The target is an asialoglycoprotein receptor 1-like protein from the lancelet Branchiostoma, and the chain used here may be a single domain of it. The site combines a helix near its N-terminus with several neighbouring loops, and offers a largely nonpolar surface flanked by acidic side chains.

Target sequence: KTFMQAAATCLSVGGGTLAMPRDANINTFLFSILKAVDRYKNYWFGLHDLVDEGKWEWVDGTDLGTGYSAWREGQPDQWGDQDCAMYRDDRWVDGACHWKHPFICQVIP

The binder is a helical minibinder of 83 residues. Starting sequence: SEAEVYRLLDELQREINRIPDPDLRQIVQNARDNLEQAFDRALADGEDPAAVSARIAGLLRQRIALVRMFIAGEKKGLKLHNN

A model of the two together, with the target as the first chain:
Amino acid sequence: KTFMQAAATCLSVGGGTLAMPRDANINTFLFSILKAVDRYKNYWFGLHDLVDEGKWEWVDGTDLGTGYSAWREGQPDQWGDQDCAMYRDDRWVDGACHWKHPFICQVIP
Amino acid sequence: SEAEVYRLLDELQREINRIPDPDLRQIVQNARDNLEQAFDRALADGEDPAAVSARIAGLLRQRIALVRMFIAGEKKGLKLHNN
């Protein structure tokens, strides 16, 4: 699914969102799950700069800010309209939001 | 506060009405309606109004942010349906 389709899918299932790995423990946990499923795929998660180019925010509206991030070295790059974040291995890269990738949802308890 | 919940429900509804894609609009409309029902049910069950209101308002703010992201994506040509 594209980033938009993935976000809508998570919402339609129990009112969830794309996962938001806000710290290293959560990021490592999510990667361990994705690696077990298919380590050779990239996965959408809930970080984007669609609303304000260059200003990354989580899908819940909070800014990425100066806190935890796991960007791969040299990422995010400025190539084109790559406004959506995805896992590549245990790190983050930006990608074109219209690309189709698997994804992970988090549900609200 | 309960007033804040109703204000956010109205704000979310205005954002939903701005969604061009009818399938996406319906998905978000269902999510809004479910939150309103959860709010009403929690109060009817006697849960603490202040705690219920804070919880539901937080979820409504998250939904508003999500809809604004959807609208921004559609302005950039991103569609739920690839024709």

In the starting design, binder helices 2 and 3 meet around target L11. Helix 3 also covers target F3, M4, A7 and A8 and reaches the loops carrying target L50, E53, D60 and D83. The binder's C-terminal loop lies beside target Q5 and C97.

Every structure and every binding outcome described here is a computational prediction, not a measurement. Each mutant is made from the incumbent, the best design so far, and compared with it. All edits are to the binder.

## Mutant 1: F70Q

Following F70Q, the complex is predicted to be less stable. In the incumbent, this helix 3 phenylalanine rests against target M4, A7 and A8, whereas the mutant cannot be placed on the target with confidence. The small alanines and flexible methionine offer a surface suited to a flat hydrophobic ring, and a polar amide probably finds little to bond with there. F70 stays.

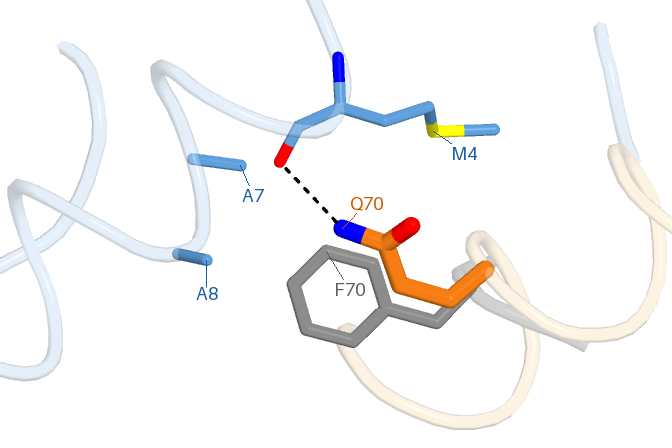
F70Q beside target M4, A7 and A8, with the old side chain in gray, the new one in orange and target residues in blue. Each close-up shows one of several predicted models, with close polar atoms joined by dashes; the discussion ignores those that don't recur across predictions.

## Mutant 2: L66K

With L66K, the binder is predicted to bind the target much less readily. Binder L66, about one helical turn before F70, makes a leucine-to-leucine contact with target L11. The lysine version yields no reliable arrangement of the complex. A likely explanation is the cost of burying a charge in a nonpolar part of the interface, and the edit is dropped.

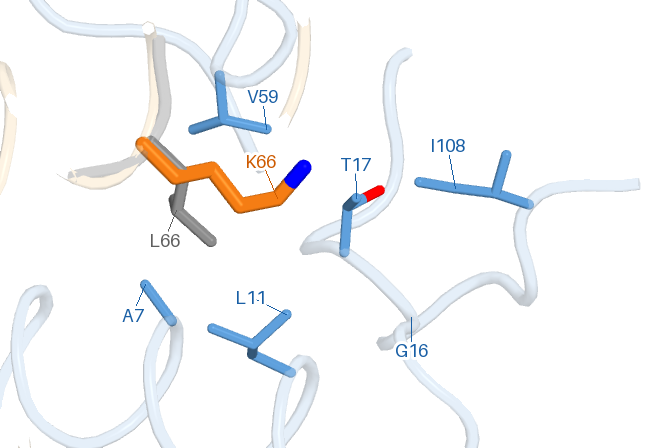
L66K with target A7, L11, V59 and I108.

## Mutant 3: N82Q

For N82Q, the computed binding is essentially unaltered. The asparagine, near the end of the binder's C-terminal loop, only grazes target Q5 and K100, and the longer glutamine grazes target H98 instead. Exchanging one marginal polar contact for another appears to matter little, so the incumbent stands.

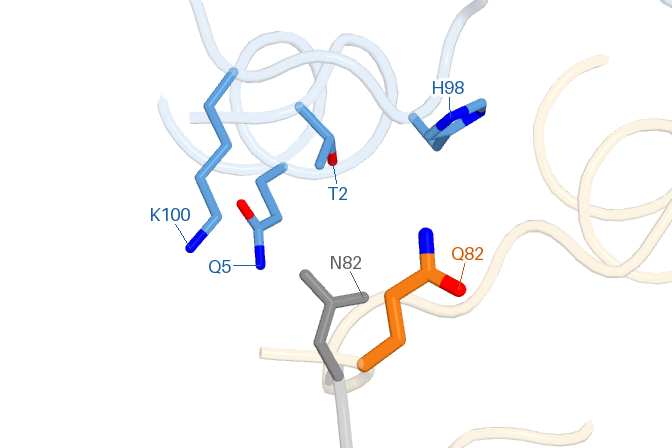
N82Q with target T2, Q5, H98 and K100.

## Mutant 4: N34E

N34E is expected to leave the strength of the complex about unchanged. Neither side chain at this helix 2 position makes a lasting contact with the target, so the new negative charge has no evident partner. Binder V28 loses its contact with target L11 at no apparent cost. The edit is not retained.

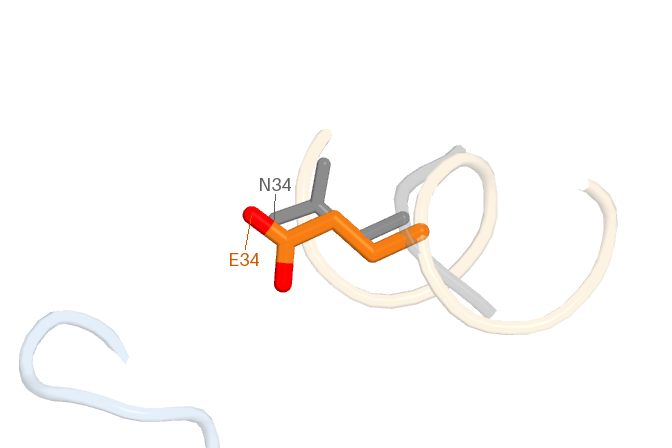
N34E, with no target residue near enough to be drawn.

## Mutant 5: V28L

Against the target, the V28L form is predicted to perform on a par with the incumbent. Valine and leucine both lean on target L11 from helix 2, and the extra carbon reaches no new partner. The position seems to accept either aliphatic side chain, and valine remains.

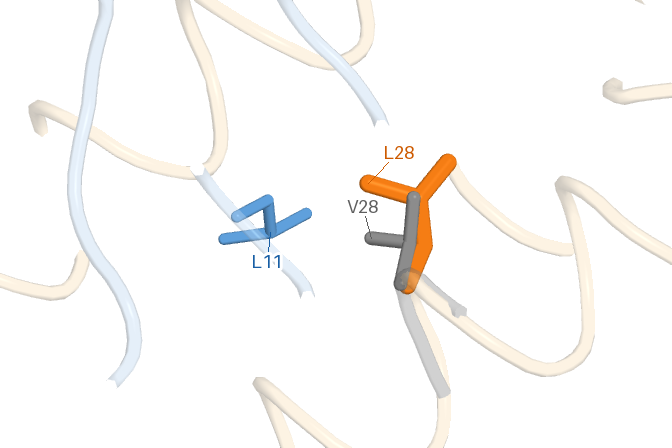
V28L beside target L11.

## Mutant 6: R68L

R68L is predicted to be an affinity-neutral change. This helix 3 arginine only brushes target V51, as does the leucine that replaces it. The positive charge is apparently dispensable, and a hydrophobic side chain seems too far from the target to bury useful surface. The incumbent is unchanged.

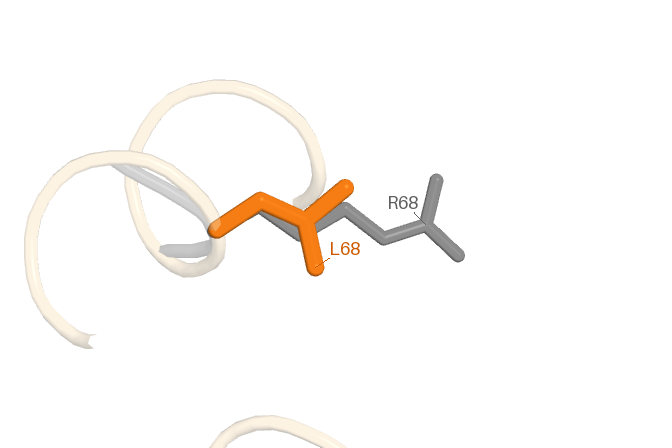
R68L, with no target residue within drawing range.

## Mutant 7: R68H

Following R68H, the modelled complex is about equally stable. Histidine keeps the same glancing contact with target V51, while binder Q62 gains a contact with target I108 without evident benefit. Charged, aliphatic and aromatic side chains thus behave alike at position 68, which suggests that it lies outside the working interface. R68 stays.

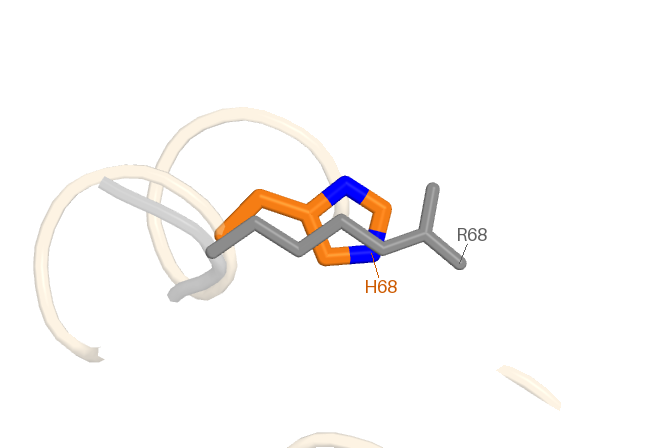
R68H, which has no target residue close enough to show.

## Mutant 8: A65K+R68L+M69E

With A65K+R68L+M69E, the binder is expected to bind much less readily. All three edits lie in helix 3, where A65 sits against target D60 and M69 against target F3 and H48. The mutant has no dependable placement, so its new contacts are unknown.

R68L is neutral alone, which directs suspicion to the other two edits without separating them. Glutamate would bring a charge against the ring of target F3. Lysine might pair with target D60, but could also be too long for the space that alanine occupies. The set is discarded.

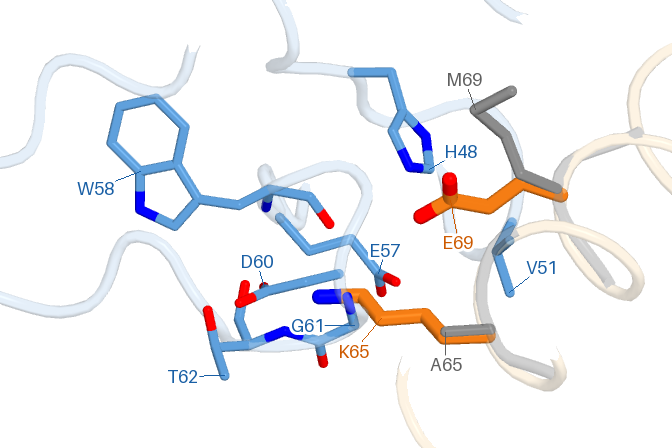
M69E and A65K laid onto the earlier design's pose, with target H48, V51, E57 and D60.

## Mutant 9: L24R+M69L+E74Y

Computed binding for L24R+M69L+E74Y is far weaker. In the incumbent, L24 in helix 2 just reaches target A8, E74 in helix 3 just reaches target M4, and M69 lies against target F3 and H48. The mutant's position on the target is uncertain. Arginine adds charge beside a nonpolar patch, branched leucine may fit less well than flexible methionine, and tyrosine adds bulk at the rim. Any of these could contribute, and none is carried forward.

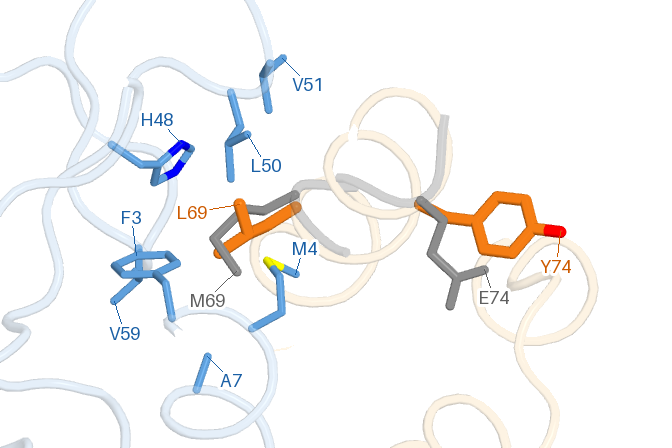
M69L and E74Y with target F3, M4, H48 and L50.

## Mutant 10: L24F+A65L+F70H

L24F+A65L+F70H is expected to weaken the complex greatly, and the prediction settles on no trustworthy pose. The first two edits enlarge side chains beside target A8 and D60, respectively. The third places a smaller, more polar ring where phenylalanine covered target M4, A7 and A8. Harm from F70H would be consistent with F70Q, but the combination does not isolate it. The incumbent stands.

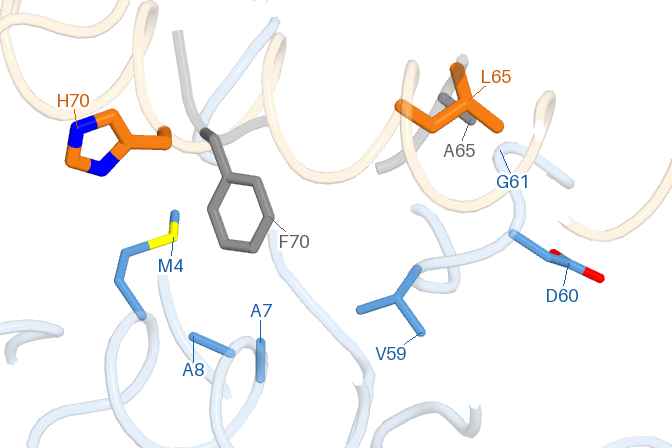
F70H and A65L with target M4, A7, A8 and D60.

## Mutant 11: L24N

The L24N form is predicted to perform worse against the target than the incumbent. Binder L24 has only a slight contact with target A8, yet the asparagine mutant cannot be docked with confidence. That contact hardly explains the result. Leucine may help to hold the binder's helices in place, although the other replacements here came with further edits and cannot confirm this. L24 stays.

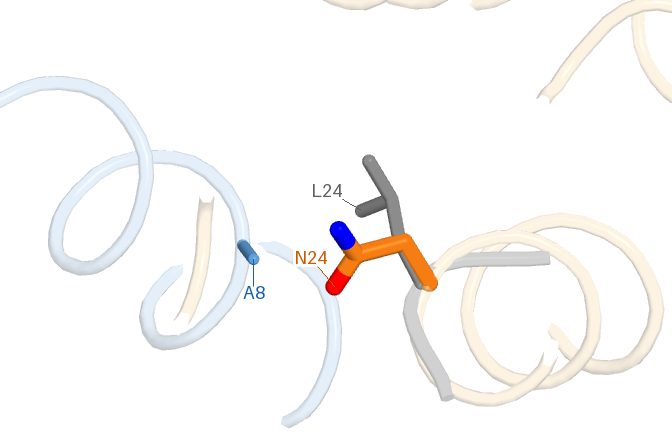
L24N beside target A8.

## Mutant 12: F70Y

F70Y is predicted to be an affinity-reducing change. Tyrosine keeps the ring that covers target M4, A7 and A8 and adds only a hydroxyl, but the binding pose becomes uncertain. The hydroxyl may lack room or a hydrogen-bonding partner. Taken with F70Q, this suggests that the patch favors a wholly nonpolar side chain, and phenylalanine is kept.

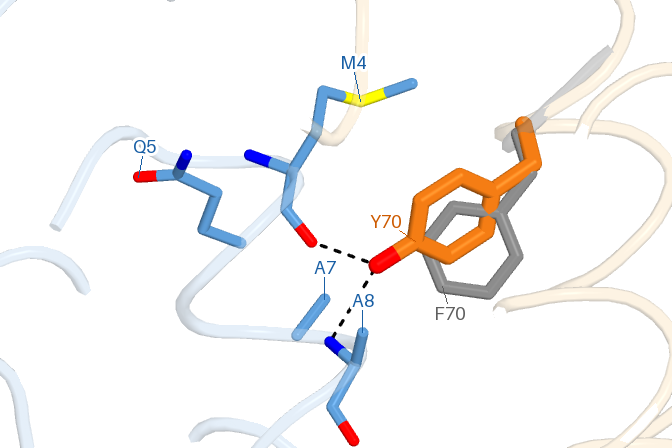
F70Y with target M4, Q5, A7 and A8.

## Mutant 13: P20A+G73S+L80F

Following P20A+G73S+L80F, the complex is predicted to be more stable. Loop position 20 has no persistent target contact before or after the edit. In helix 3, G73 only skims target M4 and L50, whereas serine sits against M4. In the C-terminal loop, L80 contacts target Q5 and forms a backbone hydrogen bond with it. Phenylalanine preserves both interactions and also covers target M4 and A8.

The surrounding contacts shift as well. Binder I27 moves from target L11 and S12 to A8, binder M69 gains target L50, and binder L78 loses target M4. Fuller coverage of the target helix plausibly explains the gain, but no single edit can be credited. This mutant becomes the incumbent.

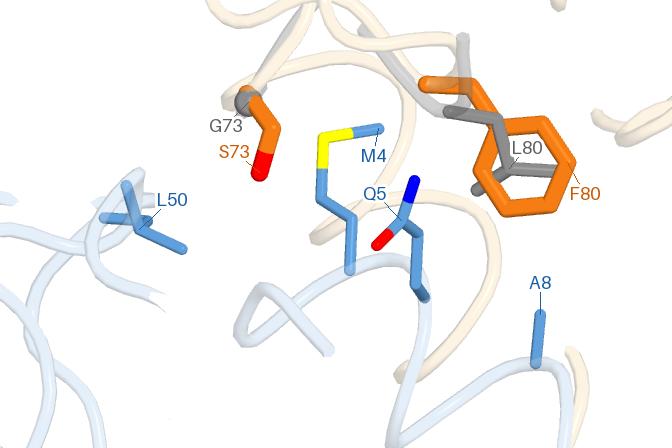
L80F and G73S with target M4, Q5, A8 and L50.

## Mutant 14: L78M

With L78M, the binder is predicted to bind more readily. In the incumbent, this loop leucine touches target C97. Methionine keeps that contact and extends to target L50, which binder A72 also gains as a partner. The unbranched, flexible side chain probably spans the nonpolar surface between these target loops more easily. L78M is carried forward into the new incumbent.

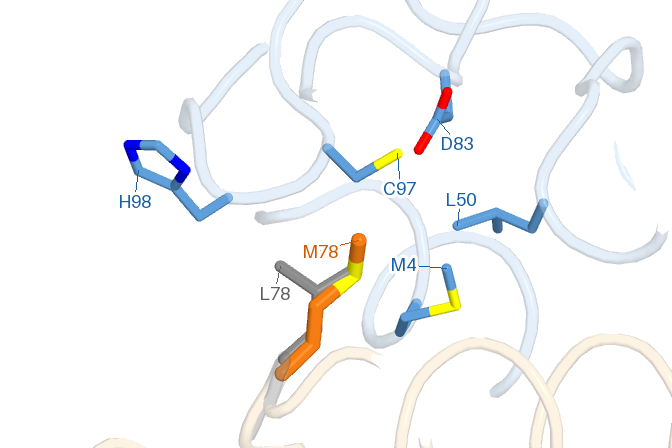
L78M with target M4, L50, C97 and H98.

## Mutant 15: S73G+M78L+F80L

Computed binding for S73G+M78L+F80L is weaker. These edits restore three starting residues while leaving A20 in place. Glycine gives up the firm contact with target M4, and L80 retains target Q5 but loses M4 and A8. L78 touches target M4, L50 and C97, while binder I27 leaves target A8 for L11 and S12, and binder V28 regains target L11.

These recovered contacts apparently do not compensate. The result supports S73, M78 and F80 as a group, and all three are retained.

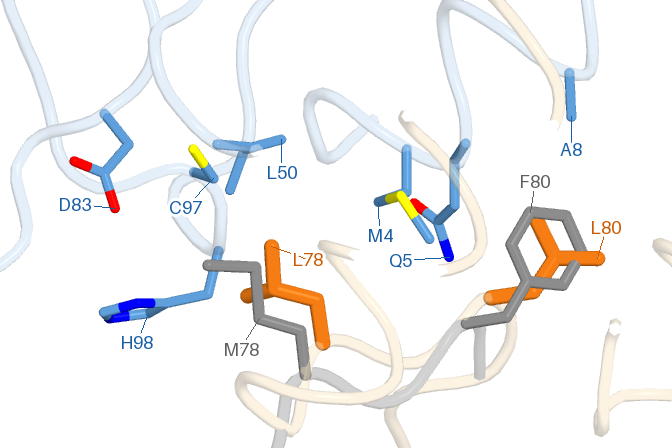
M78L and F80L with target M4, Q5, A8, L50 and C97.

## Mutant 16: F70V

F70V is expected to weaken the complex substantially. Valine still meets target M4 but no longer reaches A7 or A8, and a new contact between binder M69 and target M4 does not make up for it. Hydrophobicity alone therefore seems insufficient. The variants at position 70 together point to a need for both the breadth and the nonpolar character of phenylalanine, which stays.

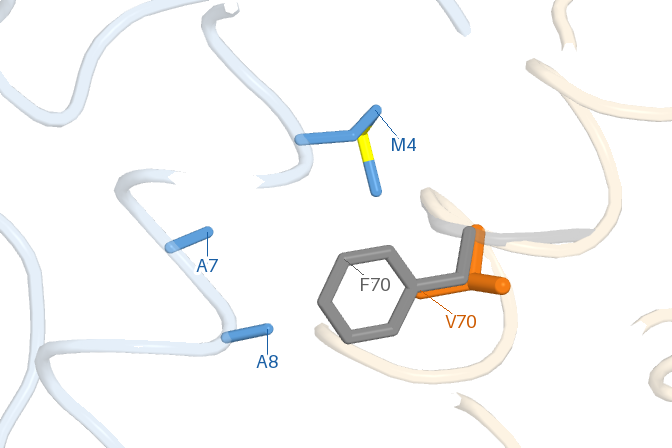
F70V with target M4, A7 and A8.

## Mutant 17: Y6P

Against the target, the Y6P form is predicted to perform better than the incumbent. Position 6 lies in helix 1, and neither tyrosine nor proline makes a sustained contact with the target. The contacts do not explain the improvement. Proline usually disrupts helices, though it is better tolerated near their N-terminal ends, so the result offers no general rule. The mutant becomes the incumbent.

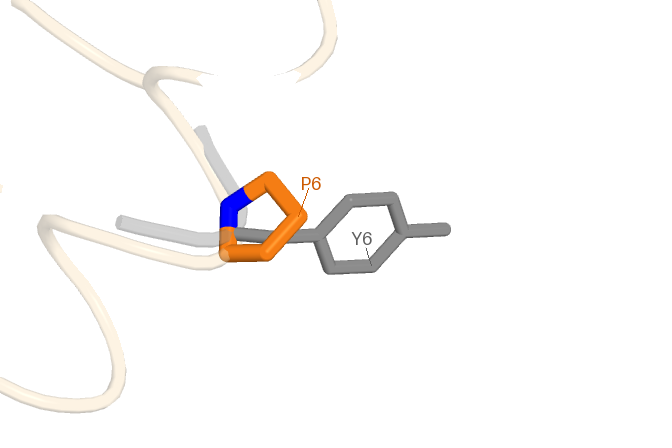
Y6P, with no target residue near enough to appear.

## Mutant 18: Q62K+S73L+F80L

Q62K+S73L+F80L is predicted to reduce affinity sharply. In helix 3, lysine contacts target D60 as glutamine did, without forming a salt bridge, and L73 extends beyond target M4 to L50 and C97. In the loop, L80 keeps its interactions with target Q5 but gives up M4 and A8.

Elsewhere, binder K76 loses its salt bridge to target E53, binder M69 loses target L50, and binder I27 trades target A8 for S12. Binder V28 and M78 gain target L11 and H98, respectively. Leucine at 73 may crowd its neighbours while the smaller residue at 80 uncovers the target helix, but these effects cannot be separated. The set is dropped.

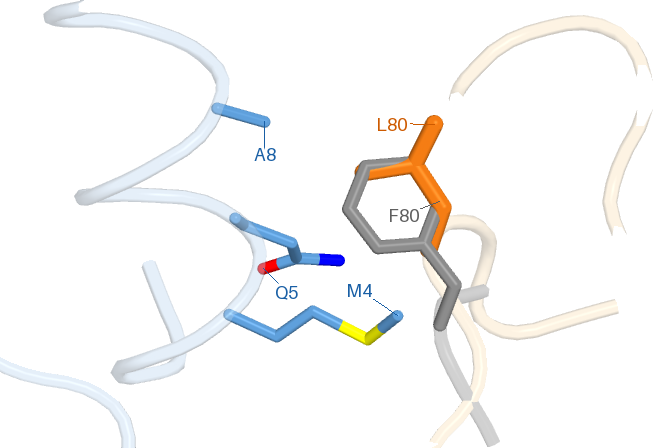
F80L with target M4, Q5 and A8.

## Mutant 19: H81Y

Following H81Y, the complex is predicted to be far less stable. Histidine and tyrosine both make only marginal contact with target Q5, so the contacts do not account for the loss. The larger ring might disturb the loop that positions binder F80, but this is conjecture. H81 stays.

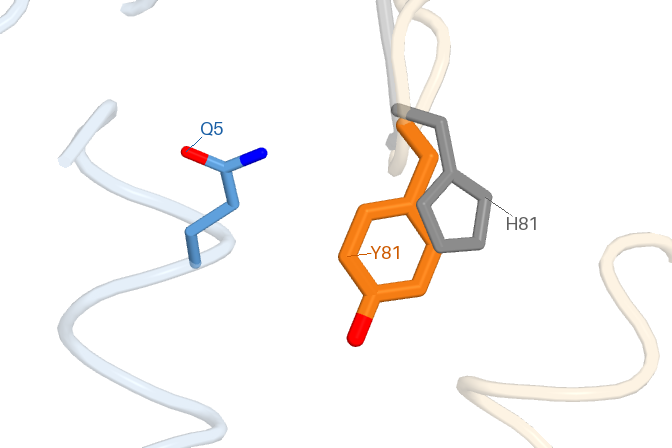
H81Y beside target Q5.

## The final design and what the predictions favor

The best design overall is the Y6P mutant, which differs from the start by Y6P+P20A+G73S+L78M+L80F. It is predicted to bind far better than the starting design, and its interface is modelled with confidence.

Final sequence: SEAEVPRLLDELQREINRIADPDLRQIVQNARDNLEQAFDRALADGEDPAAVSARIAGLLRQRIALVRMFIASEKKGMKFHNN

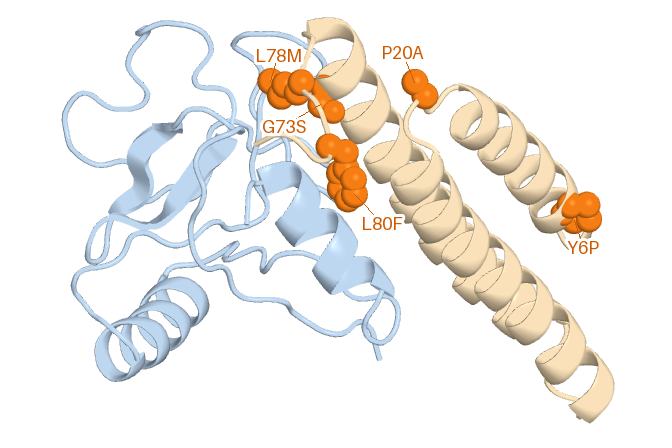
The whole final complex, with the target in pale blue, the binder in pale orange and side chains that differ from the start as orange spheres.

The predictions favor a binder that covers the target's N-terminal helix with well-fitted nonpolar side chains. The clearest preferences are phenylalanine at binder position 70, over target M4, A7 and A8, and leucine at 66, against target L11. Methionine is preferred to leucine at 78, where it spans target L50 and C97. A small serine at 73 and phenylalanine at 80 add coverage of target M4, although they are supported only in combination.

Around this core, the favored design keeps binder M69 against target F3, H48 and L50. It also keeps salt bridges from binder K76 to target E53 and D83, and hydrogen bonds from binder R63 to the backbone of target G15 and from the backbone of binder F80 to target Q5. None of these is tested in isolation. Binder positions 28, 34, 68 and 82 tolerate the replacements tried, and proline at 6 is favored for no evident reason.

The predictions disfavor a charge at binder position 66, a polar or smaller side chain at 70, and combinations that enlarge 65 or place leucine at both 73 and 80. They also disfavor asparagine at 24 and tyrosine at 81, so slight contact with the target does not by itself make a position safe to edit.